Side-chain mutations in a nanobody designed against a universal stress protein

The target is a universal stress protein from Planctomycetia.

Target sequence: MSLFTGKALVVPWDFSEMSQASLQKAIDCVDDPSLIRVVHVATLPPAGEPGVLWGTVTEDSIAEHCQESFAKYCQGKPGYDRVTFTTLFGDPGSQITEYAENENAELIIISSHGHTGLAHLFIGSVAERVVRLAHCPVLVLRS

Starting nanobody, numbered sequentially along the chain: EVQLVESGGGLVQAGGSLRLSCVASGIIFDPFFMAWYRQPPGNERDWVATIVDDYTKYADSVKGRFTVSRDNAKNTLYLQMNSLEPEDTATYYCWDFIFDIWGQGTLVTVSS

Predicted starting complex, target first:
């Protein structure tokens, strides 16, 4: 049964299997999936890259692509159609924690490693920074 | 885990053709914002081609000979390389702009 009521749960998302497990955990923890705020922090490619210089890659176009990819992942999954998805830009640790504070979140549910996880580390750099910076409880899921 | 895996490289004679594949694994996504790069032996990595949604662009050195395409149902980006020249010899990499991830590369050798 739900341990949380009335306030947002923030789930950092990077399209990895570990972040997928974090979202499922959040779904399992609440009665109302509309409390779940999935957040992805994207990076713009360097402006000097020839593929980017052709003028079609913007924050808006990246955010639209990320939203479409997330929506495709959510198809057919009970409760997933009610979560919200937001793309932010910048440093993941600071963006996630600022977002959680702005949403008055009662919890951040984050995996210990993302898609670039280094197996020899106990905890990935983003998760470590979120734990250090957050002003709300952080649940770190380990694989 | 998100990975890009290139395949289809090999040895081919000048004037020949190859088709490279770049398959995304670990998540379901469409290859909307991707590029091909290549690294000739002993040289820096050079841009080859980009696909952004339905928009494609090519480096001048490959224009007219190489074609980028995709199969979203298979999460696969392709590079069709025709009229290959010895100067096309390189390790070919795919790159995803959104996730900033690179494949491991596939070696193409074009012999005269």
């Amino acid at each position: 049964m739900s341990l949380f009521t009335g306030k947002a749960l923030v789930v950092p998302w990077d399209f990895s299997e570990m972040s997928q497990a974090s979202l499922q955990k959040a779904i399992d923890c609440v009665d109302d999936p509309s409390l779940i705020r999935v957040v992805h922090v994207a990076t713009l490619p360097p402006a000097g890259e020839p593929g980017v210089l052709w003028g079609t890659v913007t924050e808006d176009s990246i955010a639209e692509h990320c939203q479409e990819s997330f929506a495709k992942y959510c198809q057919g999954k009970p409760g997933y159609d009610r979560v919200t998805f937001t793309t932010l830009f910048g440093d993941p640790g600071s963006q996630i924690t600022e977002y959680a504070e702005n949403e008055n979140a009662e919890l951040i549910i984050i995996s210990s490693h993302g898609h670039t996880g280094l197996a020899h580390l106990f905890i990935g750099s983003v998760a470590e920074r979120v734990v250090r910076l957050a002003h709300c409880p952080v649940l770190v899921l380990r694989s | 885990e998100v990975q890009l895996v290139e395949s289809g490289g090999g040895l081919v004679q000048a004037g020949g053709s190859l088709r490279l594949s770049c398959v995304a694994s670990g998540i379901i996504f469409d290859p909307f914002f991707m590029a091909w790069y290549r690294q000739p032996p002993g040289n820096e990595r050079d841009w080859v081609a980009t696909i952004v949604d339905d928009y494609t662009k090519y480096a001048d050195s490959v224009k007219g000979r190489f074609t980028v395409s995709r199969d979203n149902a298979k999460n696969t980006l392709y590079l069709q390389m025709n009229s290959l020249e010895p100067e096309d010899t390189a390790t070919y990499y795919c790159w995803d702009f959104i996730f900033d991830i690179w494949g491991q590369g596939t070696l193409v050798t074009v012999s005269s």

All structures and binding effects described here are computed rather than measured.

1. What Phe33Thr + Ile98Arg produces is weaker predicted binding than the starting nanobody, which remains the baseline. Originally, Phe33 in CDR1 rests against target Ser61 and His65, and Ile98 in CDR3 against Ile62 and His65 of the same helix. The variant cannot be placed reliably on the target. Trading hydrophobic groups for a small polar one and a charged one plausibly undermines this patch, although neither mutation is tested alone.

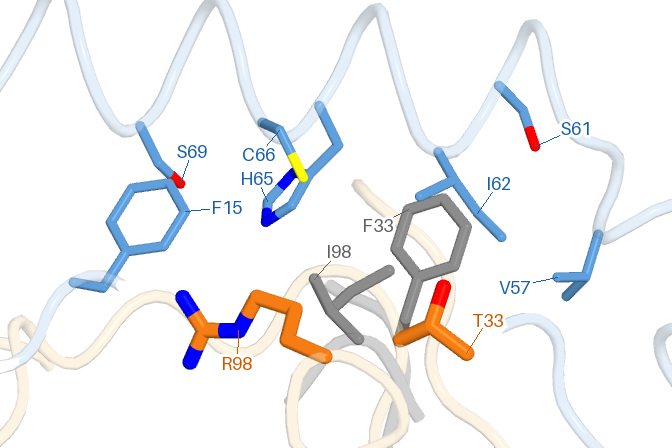
Phe33Thr + Ile98Arg near target Ser61, Ile62 and His65, with old side chains in gray, new ones in orange and target residues in blue. Each close-up shows one of several predicted models, with close polar atoms joined by dashes; a bond that most other predictions lack is treated as absent in the text.

2. With Phe99Tyr in CDR3, predicted affinity is essentially maintained, and the baseline stands. Either ring lies against target Phe15, and the backbone hydrogen bond to target His115 persists. The added hydroxyl finds no evident partner, which may explain the lack of benefit.

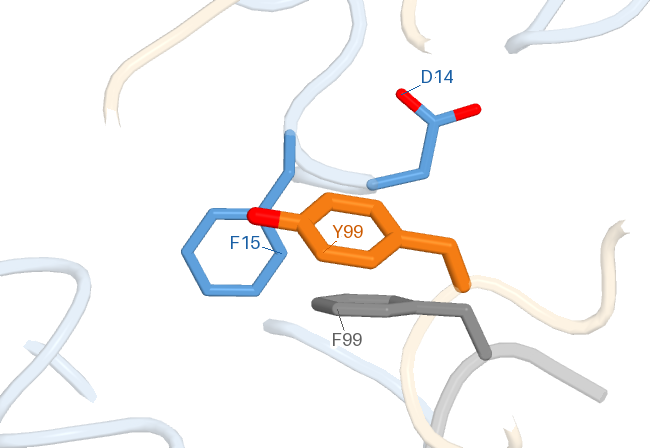
Phe99Tyr beside target Asp14 and Phe15.

3. The Ile27His + Phe99Trp variant is predicted to bind about as well as the baseline and is not retained. In CDR1, Ile27 packs against target Phe15 and Ser16, whereas histidine only grazes Phe15 and Gln20. The larger Trp99 covers target Asp14, Phe15, His40 and His115 but gives up the backbone hydrogen bond. The pose moves, and these gains and losses may cancel.

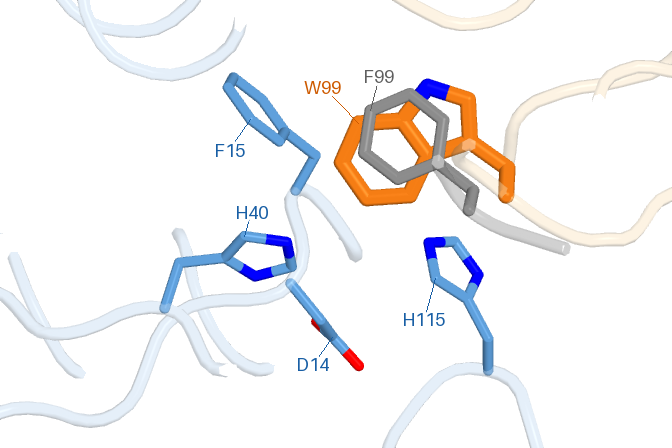
Phe99Trp among target Asp14, Phe15, His40 and His115.

4. Between Phe33Tyr and the baseline, the predicted advantage goes to the variant, which becomes the new baseline. The ring leaves target Ser61 and His65 for Pro45, Glu49, Gly51 and Val57 in a long target loop, and hydrogen-bonds to Glu49 and the Gly51 backbone. Tyrosine probably suits this loop because it offers both a flat packing surface and a hydroxyl for the polar groups there.

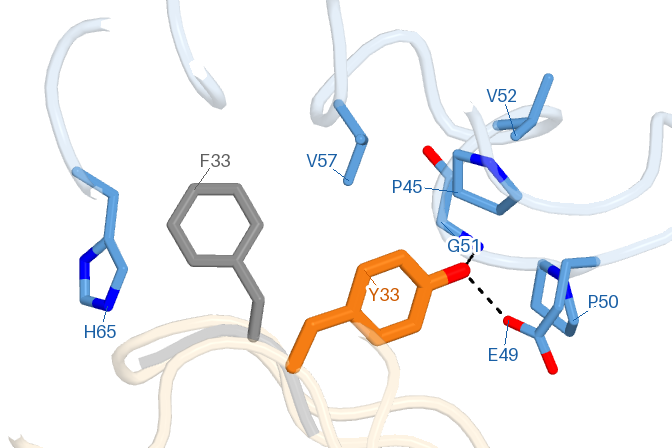
Phe33Tyr with target Pro45, Glu49, Gly51, Val57 and His65.

5. Tyr55His, in CDR2, likely disfavors complex formation and is discarded. Both the old and new rings lie against target Trp54, so the contacts do not account for the decline.

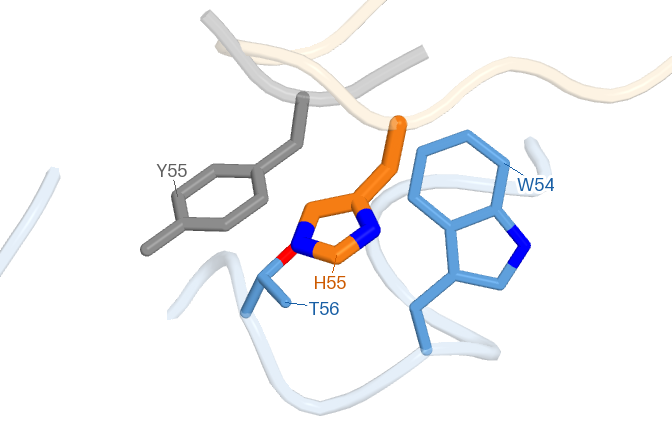
Tyr55His next to target Trp54 and Thr56.

6. Tyr33Leu + Tyr55Ile yields roughly unaltered predicted binding, so the baseline is kept. Leu33 touches only target Val52, without the tyrosine's hydrogen bonds, and Ile55 leaves target Trp54 for no stable partner. Meanwhile, binder Asp30 gains a hydrogen bond to target Ser69, and binder Phe32 reaches target Val57. These additions may compensate, suggesting that Tyr33 is useful but not indispensable.

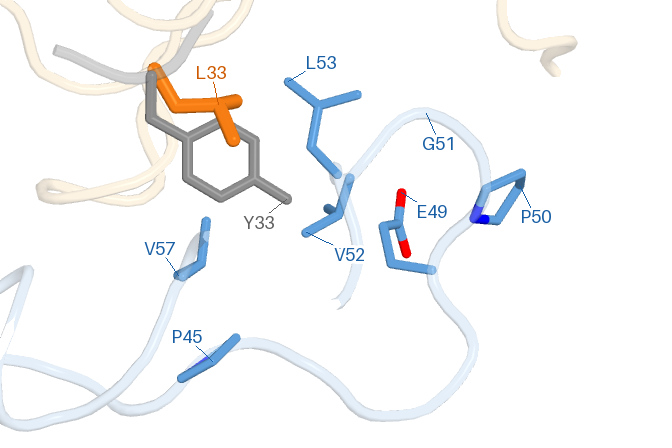
Tyr33Leu near target Pro45, Glu49, Gly51 and Val52.

7. With Phe97Arg in CDR3, predicted affinity improves, and the mutation joins Tyr33 in the baseline. Phenylalanine packs against target Thr43, Leu44, Pro45 and Ile62, while arginine hydrogen-bonds to the backbone of Thr43 and Gly51. The pose shifts, bringing binder Phe32 and Tyr33 onto target Ile62. A long side chain ending in hydrogen-bond donors appears to serve the loop's backbone carbonyls better than a nonpolar ring can.

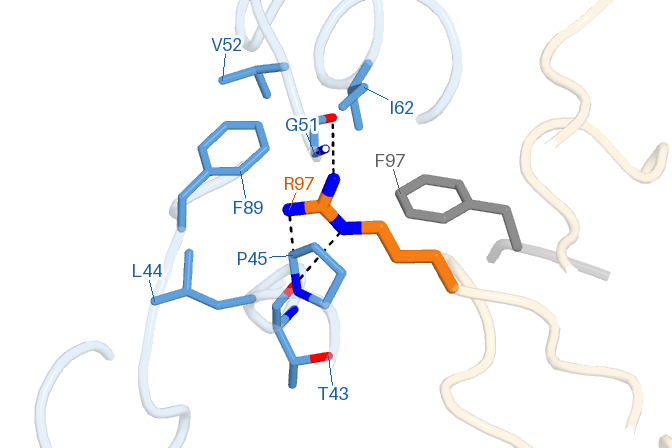
Phe97Arg among target Thr43, Leu44, Pro45, Gly51 and Ile62.

8. The Ile28Leu + Tyr55Thr variant is predicted to bind the target better, and both mutations are carried forward. Ile28 in CDR1 scarcely reaches target Gln20, whereas leucine settles against Lys72 and Tyr73, whose aliphatic stem and ring offer suitable nonpolar surface. Tyr55, which in this baseline packs against and hydrogen-bonds to target Thr56, gives way to a threonine resting on Trp54. The gain comes despite binder Asp30 approaching the similarly charged target Glu68, and cannot be assigned to either mutation alone.

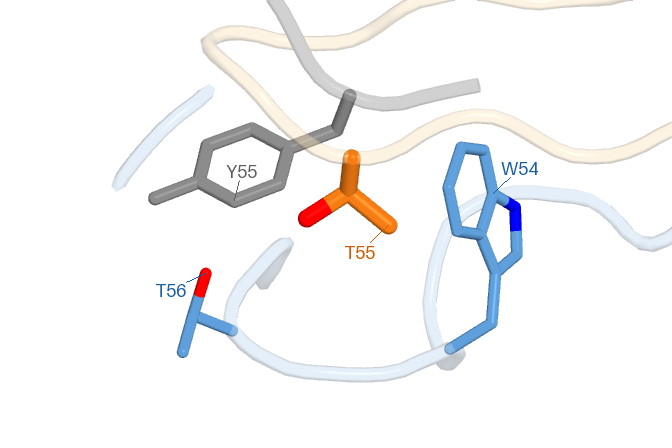
Tyr55Thr beside target Trp54 and Thr56.

9. Between Phe32Glu and the baseline, the predicted advantage lies heavily with the baseline. Phe32 in CDR1 covers target Ser61, Ile62 and His65, and with glutamate no dependable binding arrangement emerges. A carboxylate is presumably a poor substitute on this helical face, since it offers less packing surface and is costly to remove from water.

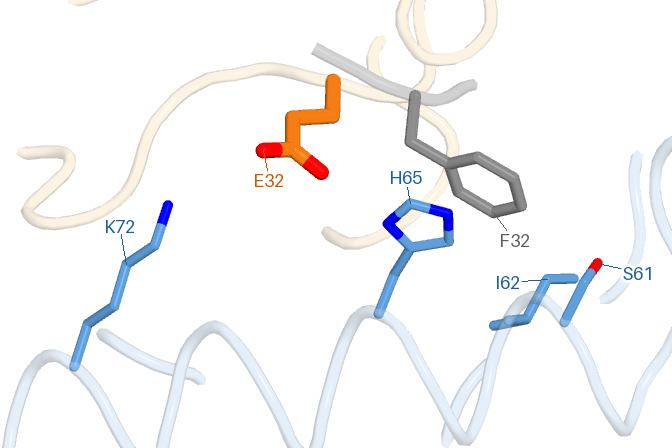
Phe32Glu near target Ser61, Ile62, His65 and Lys72.

10. Leu28Asp + Thr50Ser likely disfavors complex formation, and neither mutation is kept. Asp28 makes only marginal contact with target Lys72 and Tyr73 and forms no salt bridge in place of the leucine's packing. In CDR2, Ser50 preserves the hydrogen bond to target Glu49 and the contact with Trp54, but no longer packs against Glu49. Lost nonpolar surface at either position could be responsible.

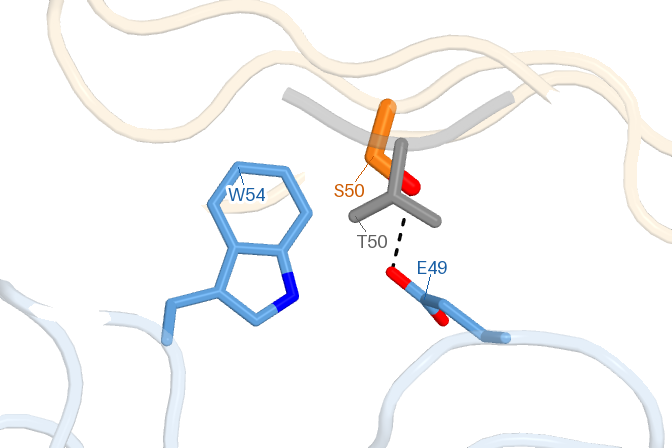
Thr50Ser with target Glu49 and Trp54.

11. What Phe29Ser produces in CDR1 is weaker predicted binding, leaving the baseline in place. The phenylalanine only brushes target Lys72, and serine adds a hydrogen bond to target Ser69, but neighboring binder Leu28 loses target Tyr73. The ring may therefore matter mainly by supporting the shape of CDR1.

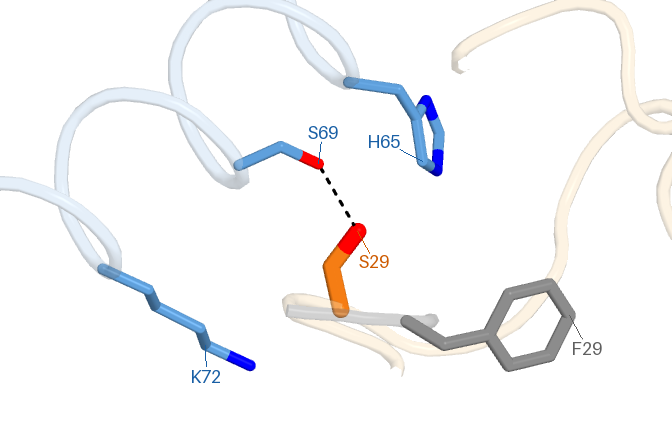
Phe29Ser near target His65, Ser69 and Lys72, with the old binder superimposed on the new pose.

12. With the reversion Arg97Phe, predicted affinity worsens sharply, and arginine is retained. In this baseline Arg97 hydrogen-bonds to the backbone of target Thr43 and lies against Pro45. Phenylalanine recovers its packing on target Thr43, Leu44, Pro45 and Ile62, but the pose moves and binder Tyr33 and Tyr37 lose packing on target Glu49 and Pro46, respectively. Even a salt bridge from binder Asp30 to target Lys72 does not compensate, which supports the interpretation of design 7.

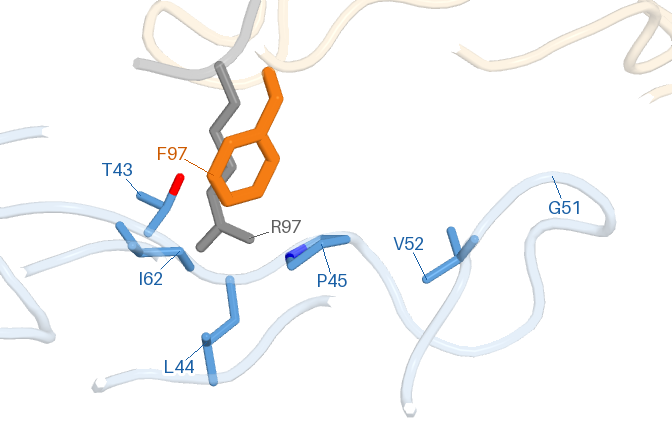
Arg97Phe among target Thr43, Leu44, Pro45, Gly51 and Ile62.

13. The Thr50His + Thr55Ile variant is predicted to bind the target less well and is set aside. His50 reproduces the threonine's hydrogen bond to target Glu49 and its packing on Glu49 and Trp54, while Ile55 still meets Trp54. Binder Trp95 loses target Thr43, but the local contacts offer no clear explanation.

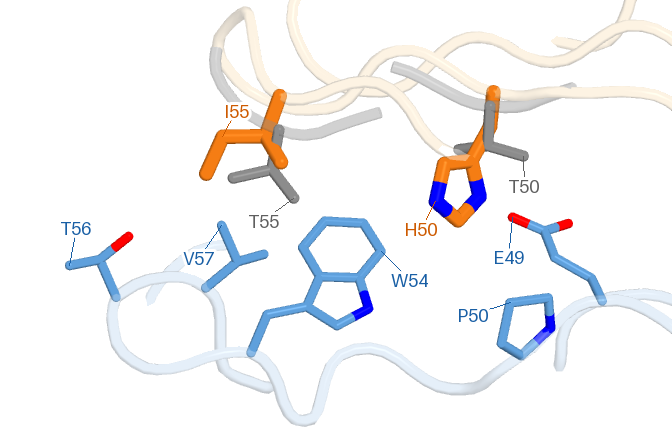
Thr50His + Thr55Ile near target Glu49, Trp54 and Val57.

14. Comparing Arg97Gly with the baseline, the predicted advantage stays with the baseline. Glycine has no side chain to reach the target Thr43 backbone or Pro45 and makes no lasting contact. The binder repositions, with CDR1 gaining contacts to target Phe15 while binder Leu28 and Phe32 lose target Lys72 and Ile62, respectively. Since both replacements of arginine move the pose, it probably helps set the binder's orientation.

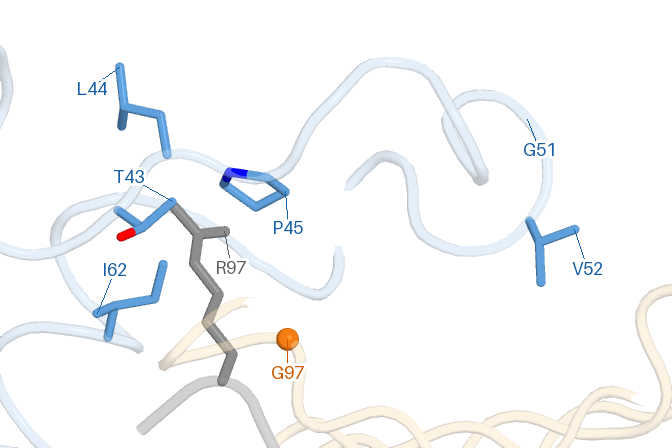
Arg97Gly near target Thr43, Pro45 and Gly51.

15. Leu28Phe + Asp100Tyr likely disfavors complex formation strongly and is not adopted. Phe28 keeps target Tyr73 but exchanges Lys72 for Phe15. In CDR3, Tyr100 still packs against target Thr43, but the aspartate's hydrogen bond to that residue is replaced by one to the Leu44 backbone. Binder Trp95 also loses target Thr43. The added bulk may fit poorly, though the responsible position is unresolved.

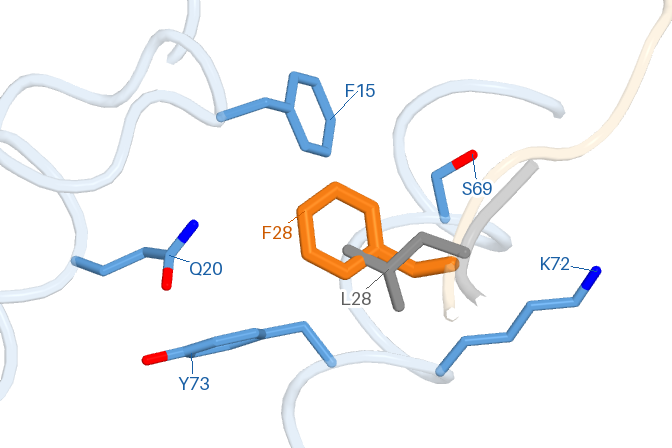
Leu28Phe among target Phe15, Lys72 and Tyr73.

16. Val52Trp in CDR2 produces much weaker predicted binding, so valine stays. Both residues contact target Trp54 and Val57, but with tryptophan, binder Tyr37 loses its hydrogen bond to target Glu49, and binder Thr50 its packing there. The large indole seems to disturb the seating of the target loop without reaching any new partner.

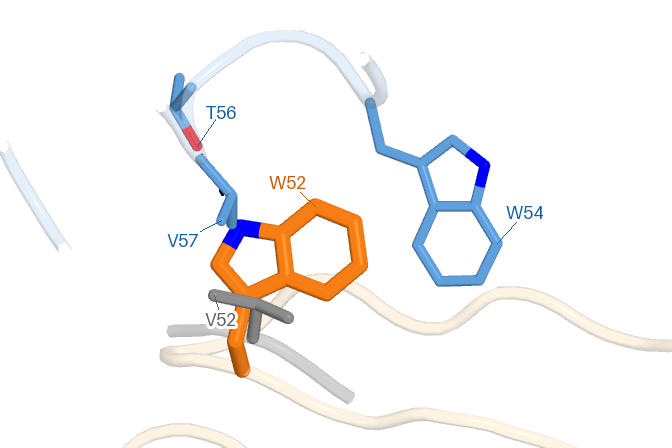
Val52Trp beside target Trp54, Thr56 and Val57.

17. With Phe32Tyr + Ile98Phe, predicted affinity worsens markedly, and the baseline is unchanged. Tyr32 keeps target Ile62 and His65 but loses Ser61, while Phe98 adds target Ile62 to the isoleucine's contacts with His65 and Cys66. Binder Leu28 and Trp95 lose target Lys72 and Thr43, respectively. Two enlarged side chains may crowd the same stretch of helix, although their separate effects are unknown.

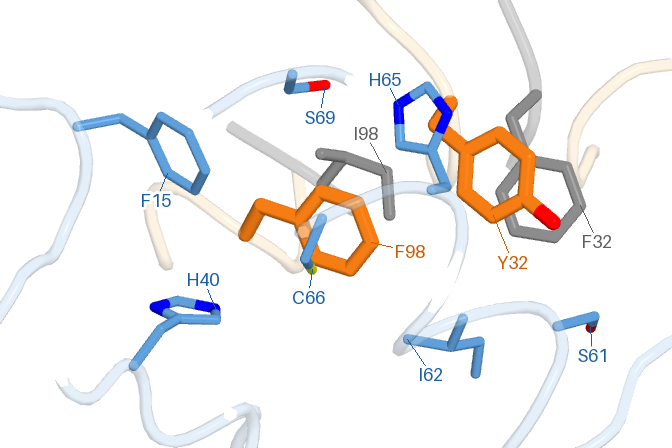
Phe32Tyr + Ile98Phe around target Ser61, Ile62, His65 and Cys66.

The best design overall is design 8, which carries Ile28Leu + Phe33Tyr + Tyr55Thr + Phe97Arg. It is predicted to bind far better than the starting nanobody, with a confidently modelled interface.

Final sequence: EVQLVESGGGLVQAGGSLRLSCVASGILFDPFYMAWYRQPPGNERDWVATIVDDTTKYADSVKGRFTVSRDNAKNTLYLQMNSLEPEDTATYYCWDRIFDIWGQGTLVTVSS

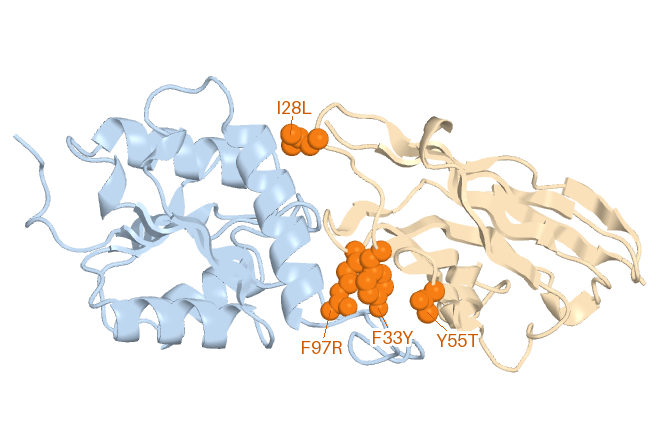
The final complex, with the target in pale blue, the binder in pale orange and side chains that differ from the start as orange spheres.

Along the target loop from Thr43 to Val57, the predictions favor side chains that combine packing with hydrogen bonding. The clearest cases are binder Arg97, directed at the Thr43 backbone, and Tyr33, directed at Glu49 and Gly51. Binder Tyr37 and Thr50 also bond to target Glu49, and Asp100 to Thr43, while binder Trp47 and Trp95 pack along the loop. Beside target Trp54, the favored design has compact residues, valine at binder position 52 and threonine at 55.

On the target helix from Ser61 to Tyr73, the predictions favor hydrophobic residues: binder Phe32 over Ile62 and His65, Ile98 against His65 and Cys66, and Leu28 against Lys72 and Tyr73. Binder Phe29 is worth keeping despite little direct contact, and position 99, facing target Phe15, appears to accept several aromatic residues. The predictions argue against a negative charge at binder position 32, serine at 29, histidine at 55, tryptophan at 52, and phenylalanine or glycine at 97. On the weaker evidence of paired mutations, they also discourage added charge or bulk at positions 28 and 98, and replacement of Thr50 or Asp100.